Biochemist: The target is a DUF6984 domain-containing protein from Flavobacteriaceae: MRPLKQIELKLLQRLTNSQFDIPQMVREINDEGMGSISFDLEGSQSRKRQIVSAEYIDKDGVLIDIELTCDNNDKLFELDFWKVDFSPLISFPTFKSLKIKTPNNENT

The starting nanobody is: EVQLVESGGGLVQPGRSLTLSCAASGFTSSPYGMGWYRQAPGKQRELVAAIIGSSIYYADSVKGRFTISRDNAKNSIYLQMNSLRPEDTALYYCAAAEFEDKELYWGQGTQVTVSS

Folding the sequences together gives this model.
């Protein structure tokens, strides 16, 4: 586990729009460099729902699905970066670089 | 254990259509992402289409001609390939990843050959 990076905090502040507390500590998810992080430091919680869904085009032109979720206690659960070709994240997104999508919790 | 079984490949004339299917089994839960890759002889494997979370991706070369769809109840994806061209000739692979580890699992592939 590690402290939240400033660049991650800046993105989360915009994504949460003050609706969720942002923890100071995170766990890196072993996703081969896609950049996903977990707020569930002990792995004791489960995902409840999607808070924000977004898309981002990395510098190599590859689409990244971004999902911010909460747990069953309505606390932040994960910020998930899913690069569609499974290559590493090249450039961390800013809020302006995202295409915000309506979260689809009806399928969960 | 984890298995991905592709089907639907074949030899077709340019301009015709094929539907590829892929069934996943052996996952603890539904795969988080599933997609289609292809590899032509002498080329690198390239991503064709994928569904990851709520996002759908198509390679530029197939946009408007190919459609990916997913049946979560069957852990299956399909690739509808319309207006097939000779350059679509390749071995098509299904790939899937579990939520926790994002490790790609691969099928053995199904051959699509577009030739007159």
């Amino acid at each position: 586990m590690r402290p939240l990076k400033q660049i991650e905090l800046k993105l989360l502040q915009r994504l949460t729009n003050s609706q969720f507390d942002i923890p100071q500590m995170v766990r890196e998810i072993n996703d081969e460099g896609m950049g996903s992080i977990s707020f569930d430091l002990e792995g004791s919680q489960s995902r409840k729902r999607q808070i924000v869904s977004a898309e981002y085009i990395d510098k190599d032109g590859v689409l990244i699905d971004i999902e911010l979720t909460c747990d069953n206690n309505d606390k932040l659960f994960e910020l998930d970066f899913w690069k569609v070709d499974f290559s590493p994240l090249i450039s961390f997104p800013t809020f302006k670089s995202l295409k915000i999508k309506t979260p689809n919790n009806e399928n969960t | 254990e984890v298995q991905l079984v592709e089907s639907g490949g074949g030899l077709v004339q340019p301009g015709r259509s094929l539907t590829l299917s892929c069934a996943a089994s052996g996952f603890t839960s539904s795969p988080y992402g599933m997609g289609w890759y292809r590899q032509a002889p002498g080329k690198q494997r390239e991503l064709v289409a994928a569904i990851i979370g709520s996002s759908i991706y198509y390679a530029d070369s197939v946009k408007g001609r190919f459609t990916i769809s997913r049946d979560n109840a069957k852990n299956s994806i399909y690739l509808q390939m319309n207006s097939l061209r000779p350059e679509d000739t390749a071995l098509y692979y299904c790939a899937a990843a579990e939520f926790e580890d994002k490790e790609l699992y691969w099928g053995q592939g199904t051959q699509v050959t577009v030739s007159s």

Numbering each chain sequentially, how does the binder sit?

Structural biologist: The structures and binding changes are all computed from a model of the interface, not measured. In CDR1, Y32 hydrogen-bonds to target D65 and E67. In CDR2, I52 and Y57 cover a patch formed by target L63, W82 and V84, while S54 and S55 make polar contacts. From CDR3, K102 pairs with target D31 and D80, and A97 and L104 meet target F86. Framework L47 rests on target V84 and D85.

Biochemist: What happens with G53Y, Y57I and K102S?

Structural biologist: The modelled interface deteriorates sharply, and no reliable pose emerges. Serine cannot replace K102's salt bridges, isoleucine removes the ring lying on target L63 and V84, and Y53 adds bulk near target D65. Any of these could contribute.

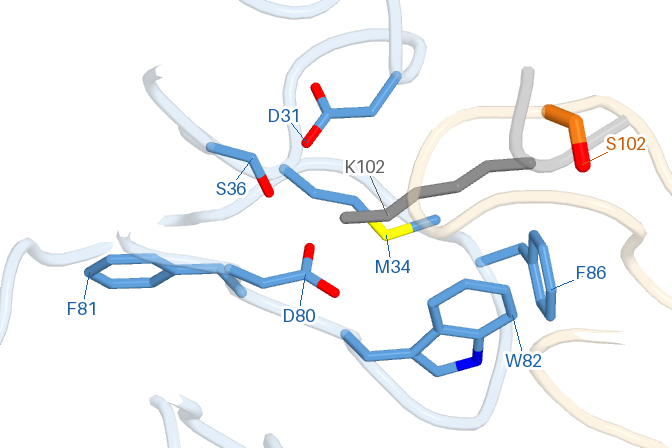
K102S overlaid on the earlier pose near target D31, D80 and W82, with the old side chain gray, the new orange and target residues blue. Here and below, any dashes link polar atoms that lie close in one sampled model; only those that persist from model to model count as bonds in the text.

Biochemist: And S54D with S55N, from the starting design?

Structural biologist: That pair is computed to be unfavorable. Both serines hydrogen-bond to target K101, and S55 also to target E55 and D65. The variant's placement is uncertain, but larger groups may fit this network poorly, and aspartate brings negative charge toward an acidic surface.

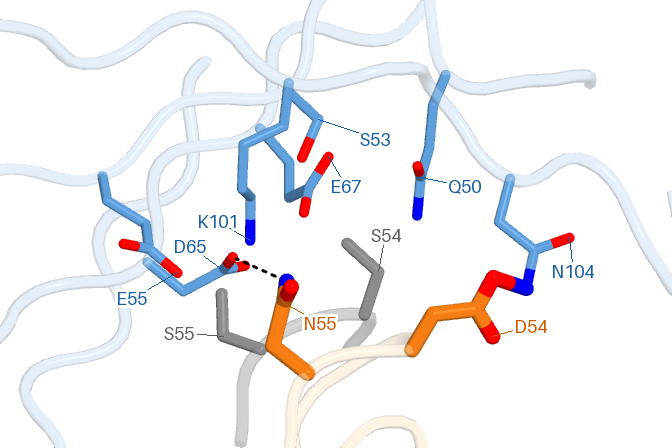
S54D and S55N with target E55, D65 and K101.

Biochemist: How about I52V, S54K and S55T?

Structural biologist: They are predicted to weaken binding greatly. Without a dependable pose, I can only infer that valine shortens I52's reach to target D65, W82 and V84, while lysine may repel target K101 and threonine may disturb S55's hydrogen bonds.

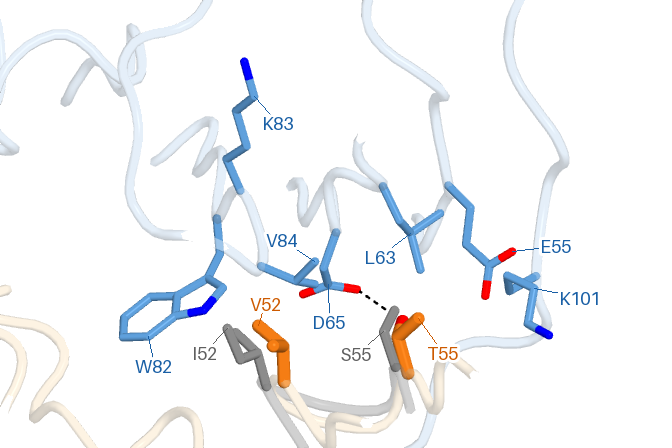
I52V and S55T with target E55, D65, W82 and V84.

Biochemist: What do G53L and A97M do?

Structural biologist: The modelled interface deteriorates, leaving the new contacts unresolved. G53 only grazes target D65, and A97 sits against target W82 and F86. Both substitutions enlarge very small residues, so crowding is plausible, as is a loss of glycine's backbone freedom.

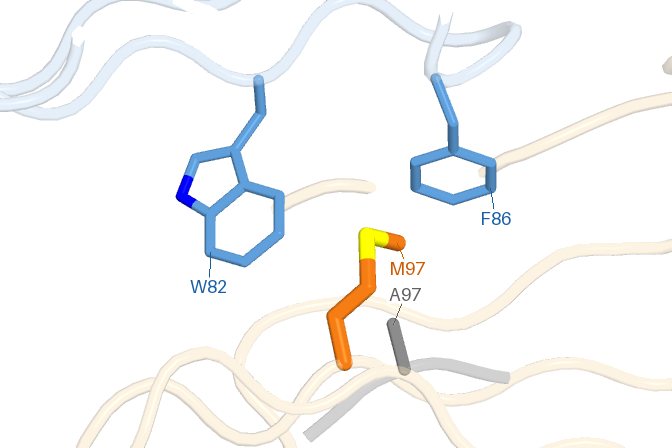
A97M beside target W82 and F86.

Biochemist: What about two tryptophans, S55W and L104W?

Structural biologist: This variant is computed to be strongly unfavorable, and it cannot be placed with confidence. A bulky indole probably cannot reproduce S55's bonds to target E55, D65 and K101. The other may disrupt L104's fit against target F86.

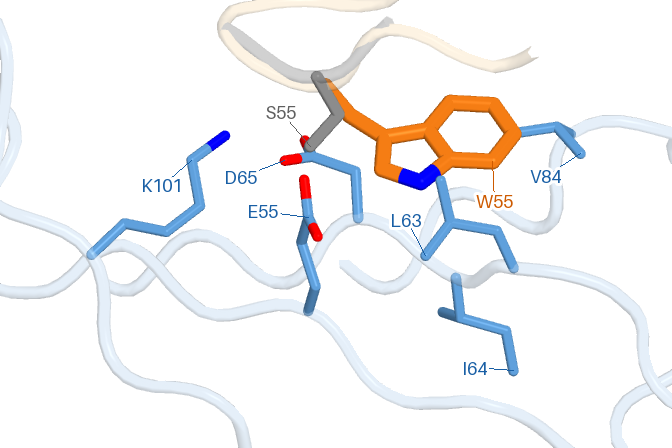
S55W overlaid on the earlier pose, with target E55, D65 and K101.

Biochemist: And Y32L with F99V?

Structural biologist: Binding is predicted to weaken. Leucine lacks the hydroxyl that Y32 offers target D65 and E67, and valine removes the CDR3 ring touching target E78. With no clear pose, I cannot say whether either loss is responsible.

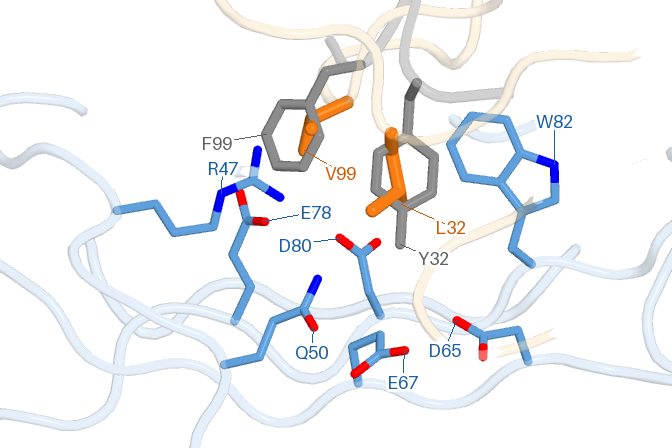
Y32L and F99V with target D65, E67, E78 and W82.

Biochemist: What comes of Y32K and E100K?

Structural biologist: Predicted binding is essentially unchanged, so the starting design remains the current lead. K32 replaces tyrosine's hydrogen bonds with salt bridges to target D65 and E67 and still lies against W82, apparently a fair exchange. In CDR3, E100 only brushes target I29, and K100 finds no lasting partner.

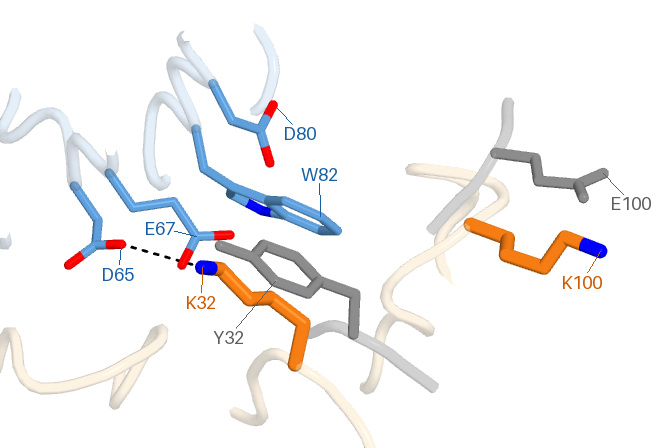
Y32K and E100K with target D65, E67 and W82.

Biochemist: How does I52T with S55N fare?

Structural biologist: It is computed to be unfavorable, with no trustworthy pose. Threonine offers target W82 and V84 less nonpolar surface, and asparagine again alters S55's hydrogen-bonding geometry. S55N has a companion substitution both times, so its own effect is unclear.

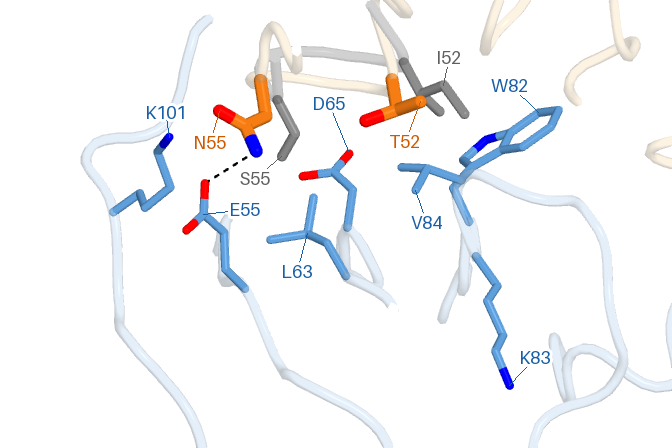
I52T and S55N with target D65, W82, V84 and K101.

Biochemist: And E100D alone?

Structural biologist: The modelled interface improves, making this the current lead. Where glutamate hardly reaches target I29, aspartate forms a salt bridge with target R47, so the shorter side chain seems to position the same charge better. Binder Y32 also gains packing against target D65, although S55 loses its hydrogen bond there and A97 leaves target F86.

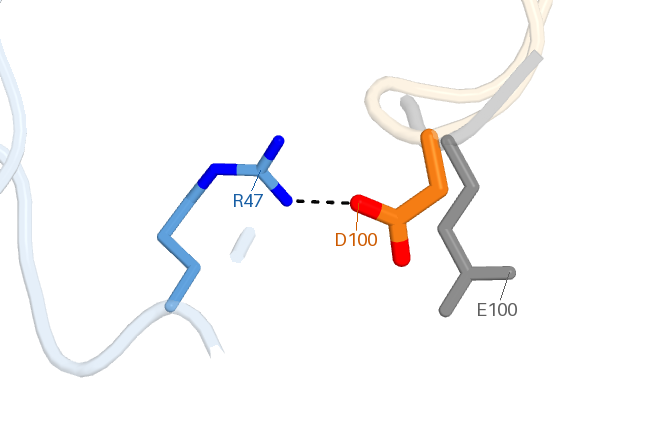
E100D and target R47, with the old binder overlaid on the new pose.

Biochemist: Keeping D100, what do S54T and F99P do?

Structural biologist: They are predicted to strengthen binding, and both carry forward. T54 keeps the hydrogen bond to target K101, adds a backbone one and touches target N104, while S55 regains its bond to target D65. Proline gives up the contacts F99 has by now with target R47, E67 and T108, merely skimming D80 and W82. The D100 salt bridge and Y32's bond to target E67 also go. Perhaps the CDR2 gains outweigh these losses.

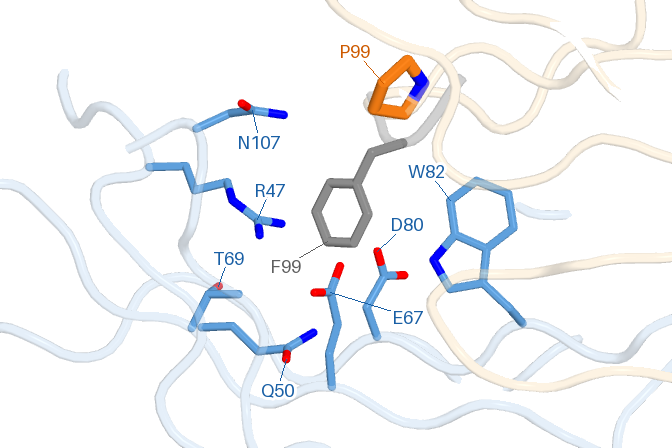
F99P with target R47, E67, D80 and W82.

Biochemist: What about Y57W and K102I?

Structural biologist: The modelled interface deteriorates badly, with no settled pose. Isoleucine cannot make lysine's salt bridges to target D31 and D80 or its hydrogen bond to S36, and tryptophan may be too large for Y57's place on target V84. Positions 57 and 102 again change together, so their effects cannot be separated.

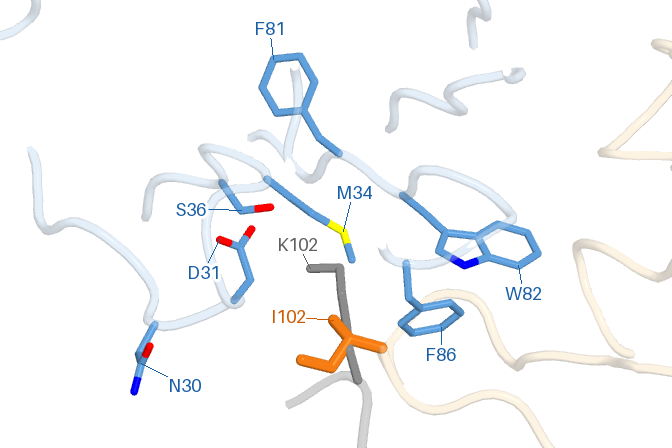
K102I with target D31, M34, S36 and W82.

Biochemist: And Y32D with G33Y, in CDR1?

Structural biologist: This pair is computed to be favorable and gives the current lead. D32 abandons tyrosine's contacts with target D65, E67 and W82. However, where G33 has no steady contact, Y33 lies against target W82, V84 and F86 and hydrogen-bonds to the V84 backbone. Covering that nonpolar patch may compensate. Elsewhere, Y57 gains target V62, I52 loses target V84, and T54 loses its bonds to target K101.

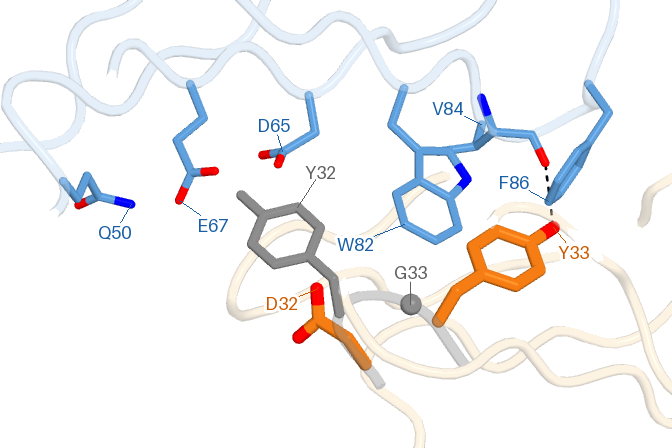
Y32D and G33Y with target D65, W82, V84 and F86.

Biochemist: From there, what of Y33F and I52T?

Structural biologist: Binding is predicted to weaken substantially, and the nanobody adopts a different pose. F33 meets target D85 and F86, losing W82 and V84, while T52 touches target D85 instead of D65 and W82. Tyrosine's hydroxyl, isoleucine's nonpolar bulk, or both may hold the earlier orientation.

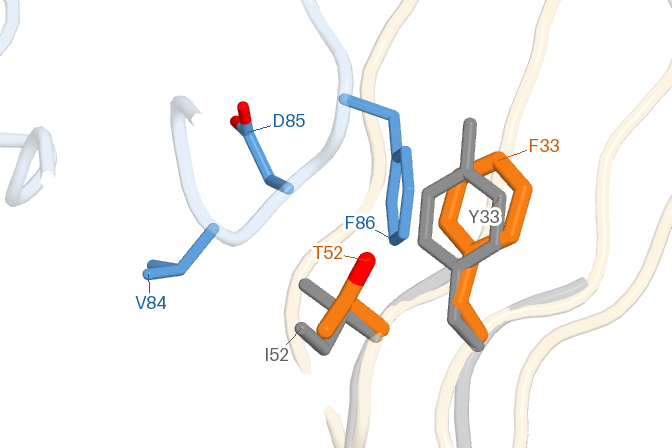
Y33F and I52T with target V84, D85 and F86, the old binder overlaid on the new pose.

Biochemist: How do T54S and L104R compare with the current lead?

Structural biologist: They are computed to be unfavorable, although S54 and S55 gain hydrogen bonds to target K101 and D65, respectively. Arginine retains leucine's contact with target F86, but K102 loses its own, and Y57 leaves target V62. These mixed changes give no clear explanation, though leucine may suit the nonpolar ring better.

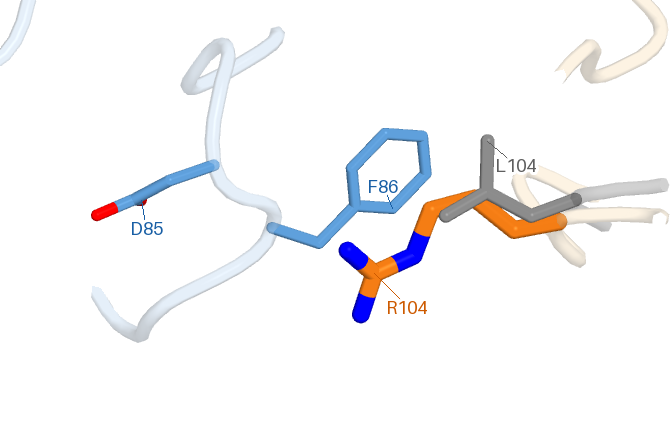
L104R beside target D85 and F86.

Biochemist: And Y33L with E98Y?

Structural biologist: The modelled interface deteriorates markedly, and the pose is undetermined. Leucine lacks the ring and hydroxyl that Y33 brings to target W82, V84 and F86. In CDR3, E98 scarcely meets target W82, but a tyrosine there could crowd it.

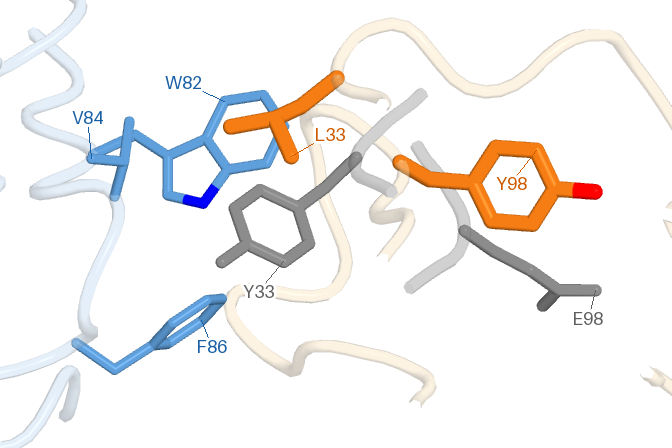
Y33L and E98Y with target W82, V84 and F86.

Biochemist: What follows from I56N and Y57V?

Structural biologist: They are predicted to weaken binding severely. I56 only grazes target L63, whereas Y57 spans target V62, L63 and V84. Valine probably cannot cover that surface, although I have no reliable pose and I56N may contribute.

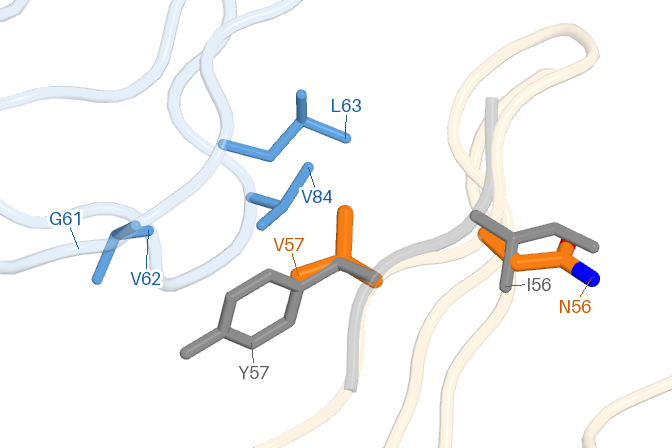
I56N and Y57V overlaid on the earlier pose, with target V62, L63 and V84.

Biochemist: What about D32Y, E98I and P99F?

Structural biologist: The modelled interface improves, and all three are kept. Unlike D32, Y32 hydrogen-bonds to target D65 and E67 and rests on W82, now alongside binder Y33. F99 lies against target R47, E67 and T69, where proline has no stable contact. I98, like glutamate, just brushes target W82, though it removes a negative charge. The restored rings plausibly outweigh K102's lost salt bridge to target D80 and contact with F86, but no substitution is isolated.

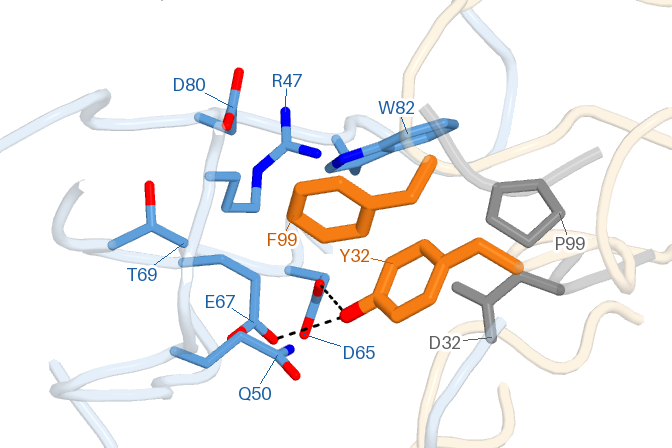
D32Y and P99F with target R47, D65, E67, T69 and W82.

Biochemist: Which design is best overall?

Structural biologist: That one, whose interface is confidently modelled and computed to be far more favorable than the start's. Its sequence is: EVQLVESGGGLVQPGRSLTLSCAASGFTSSPYYMGWYRQAPGKQRELVAAIIGTSIYYADSVKGRFTISRDNAKNSIYLQMNSLRPEDTALYYCAAAIFDDKELYWGQGTQVTVSS

It carries G33Y, S54T, E98I and E100D.

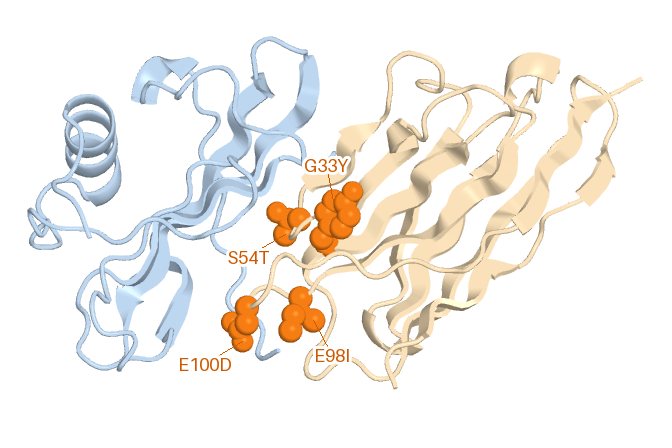
The final complex, target pale blue and binder pale orange, with side chains that differ from the start as orange spheres.

Biochemist: So what does this target want from a binder?

Structural biologist: The predictions favor aromatic and aliphatic cover over target L63, W82, V84 and F86, supplied by binder Y33, L47, I52, Y57, a small A97 and L104. Binder Y33 and framework Y37 also hydrogen-bond to the target's V84 backbone.

Around that patch, they favor complementary polar groups: tyrosine at 32 for target D65 and E67, with lysine a possible alternative, serine at 55 for target E55 and K101, aspartate at 100 for target R47, and lysine at 102 for target D31 and S36. Threonine fits at 54, while the value of rings at 32 and 99 seems to depend on accompanying substitutions.

They disfavor variants that enlarge binder positions 53, 55 or 97, shrink I52, or replace Y33, Y57, K102 or L104. Only E100D appears alone, so the other preferences are inferred from combinations.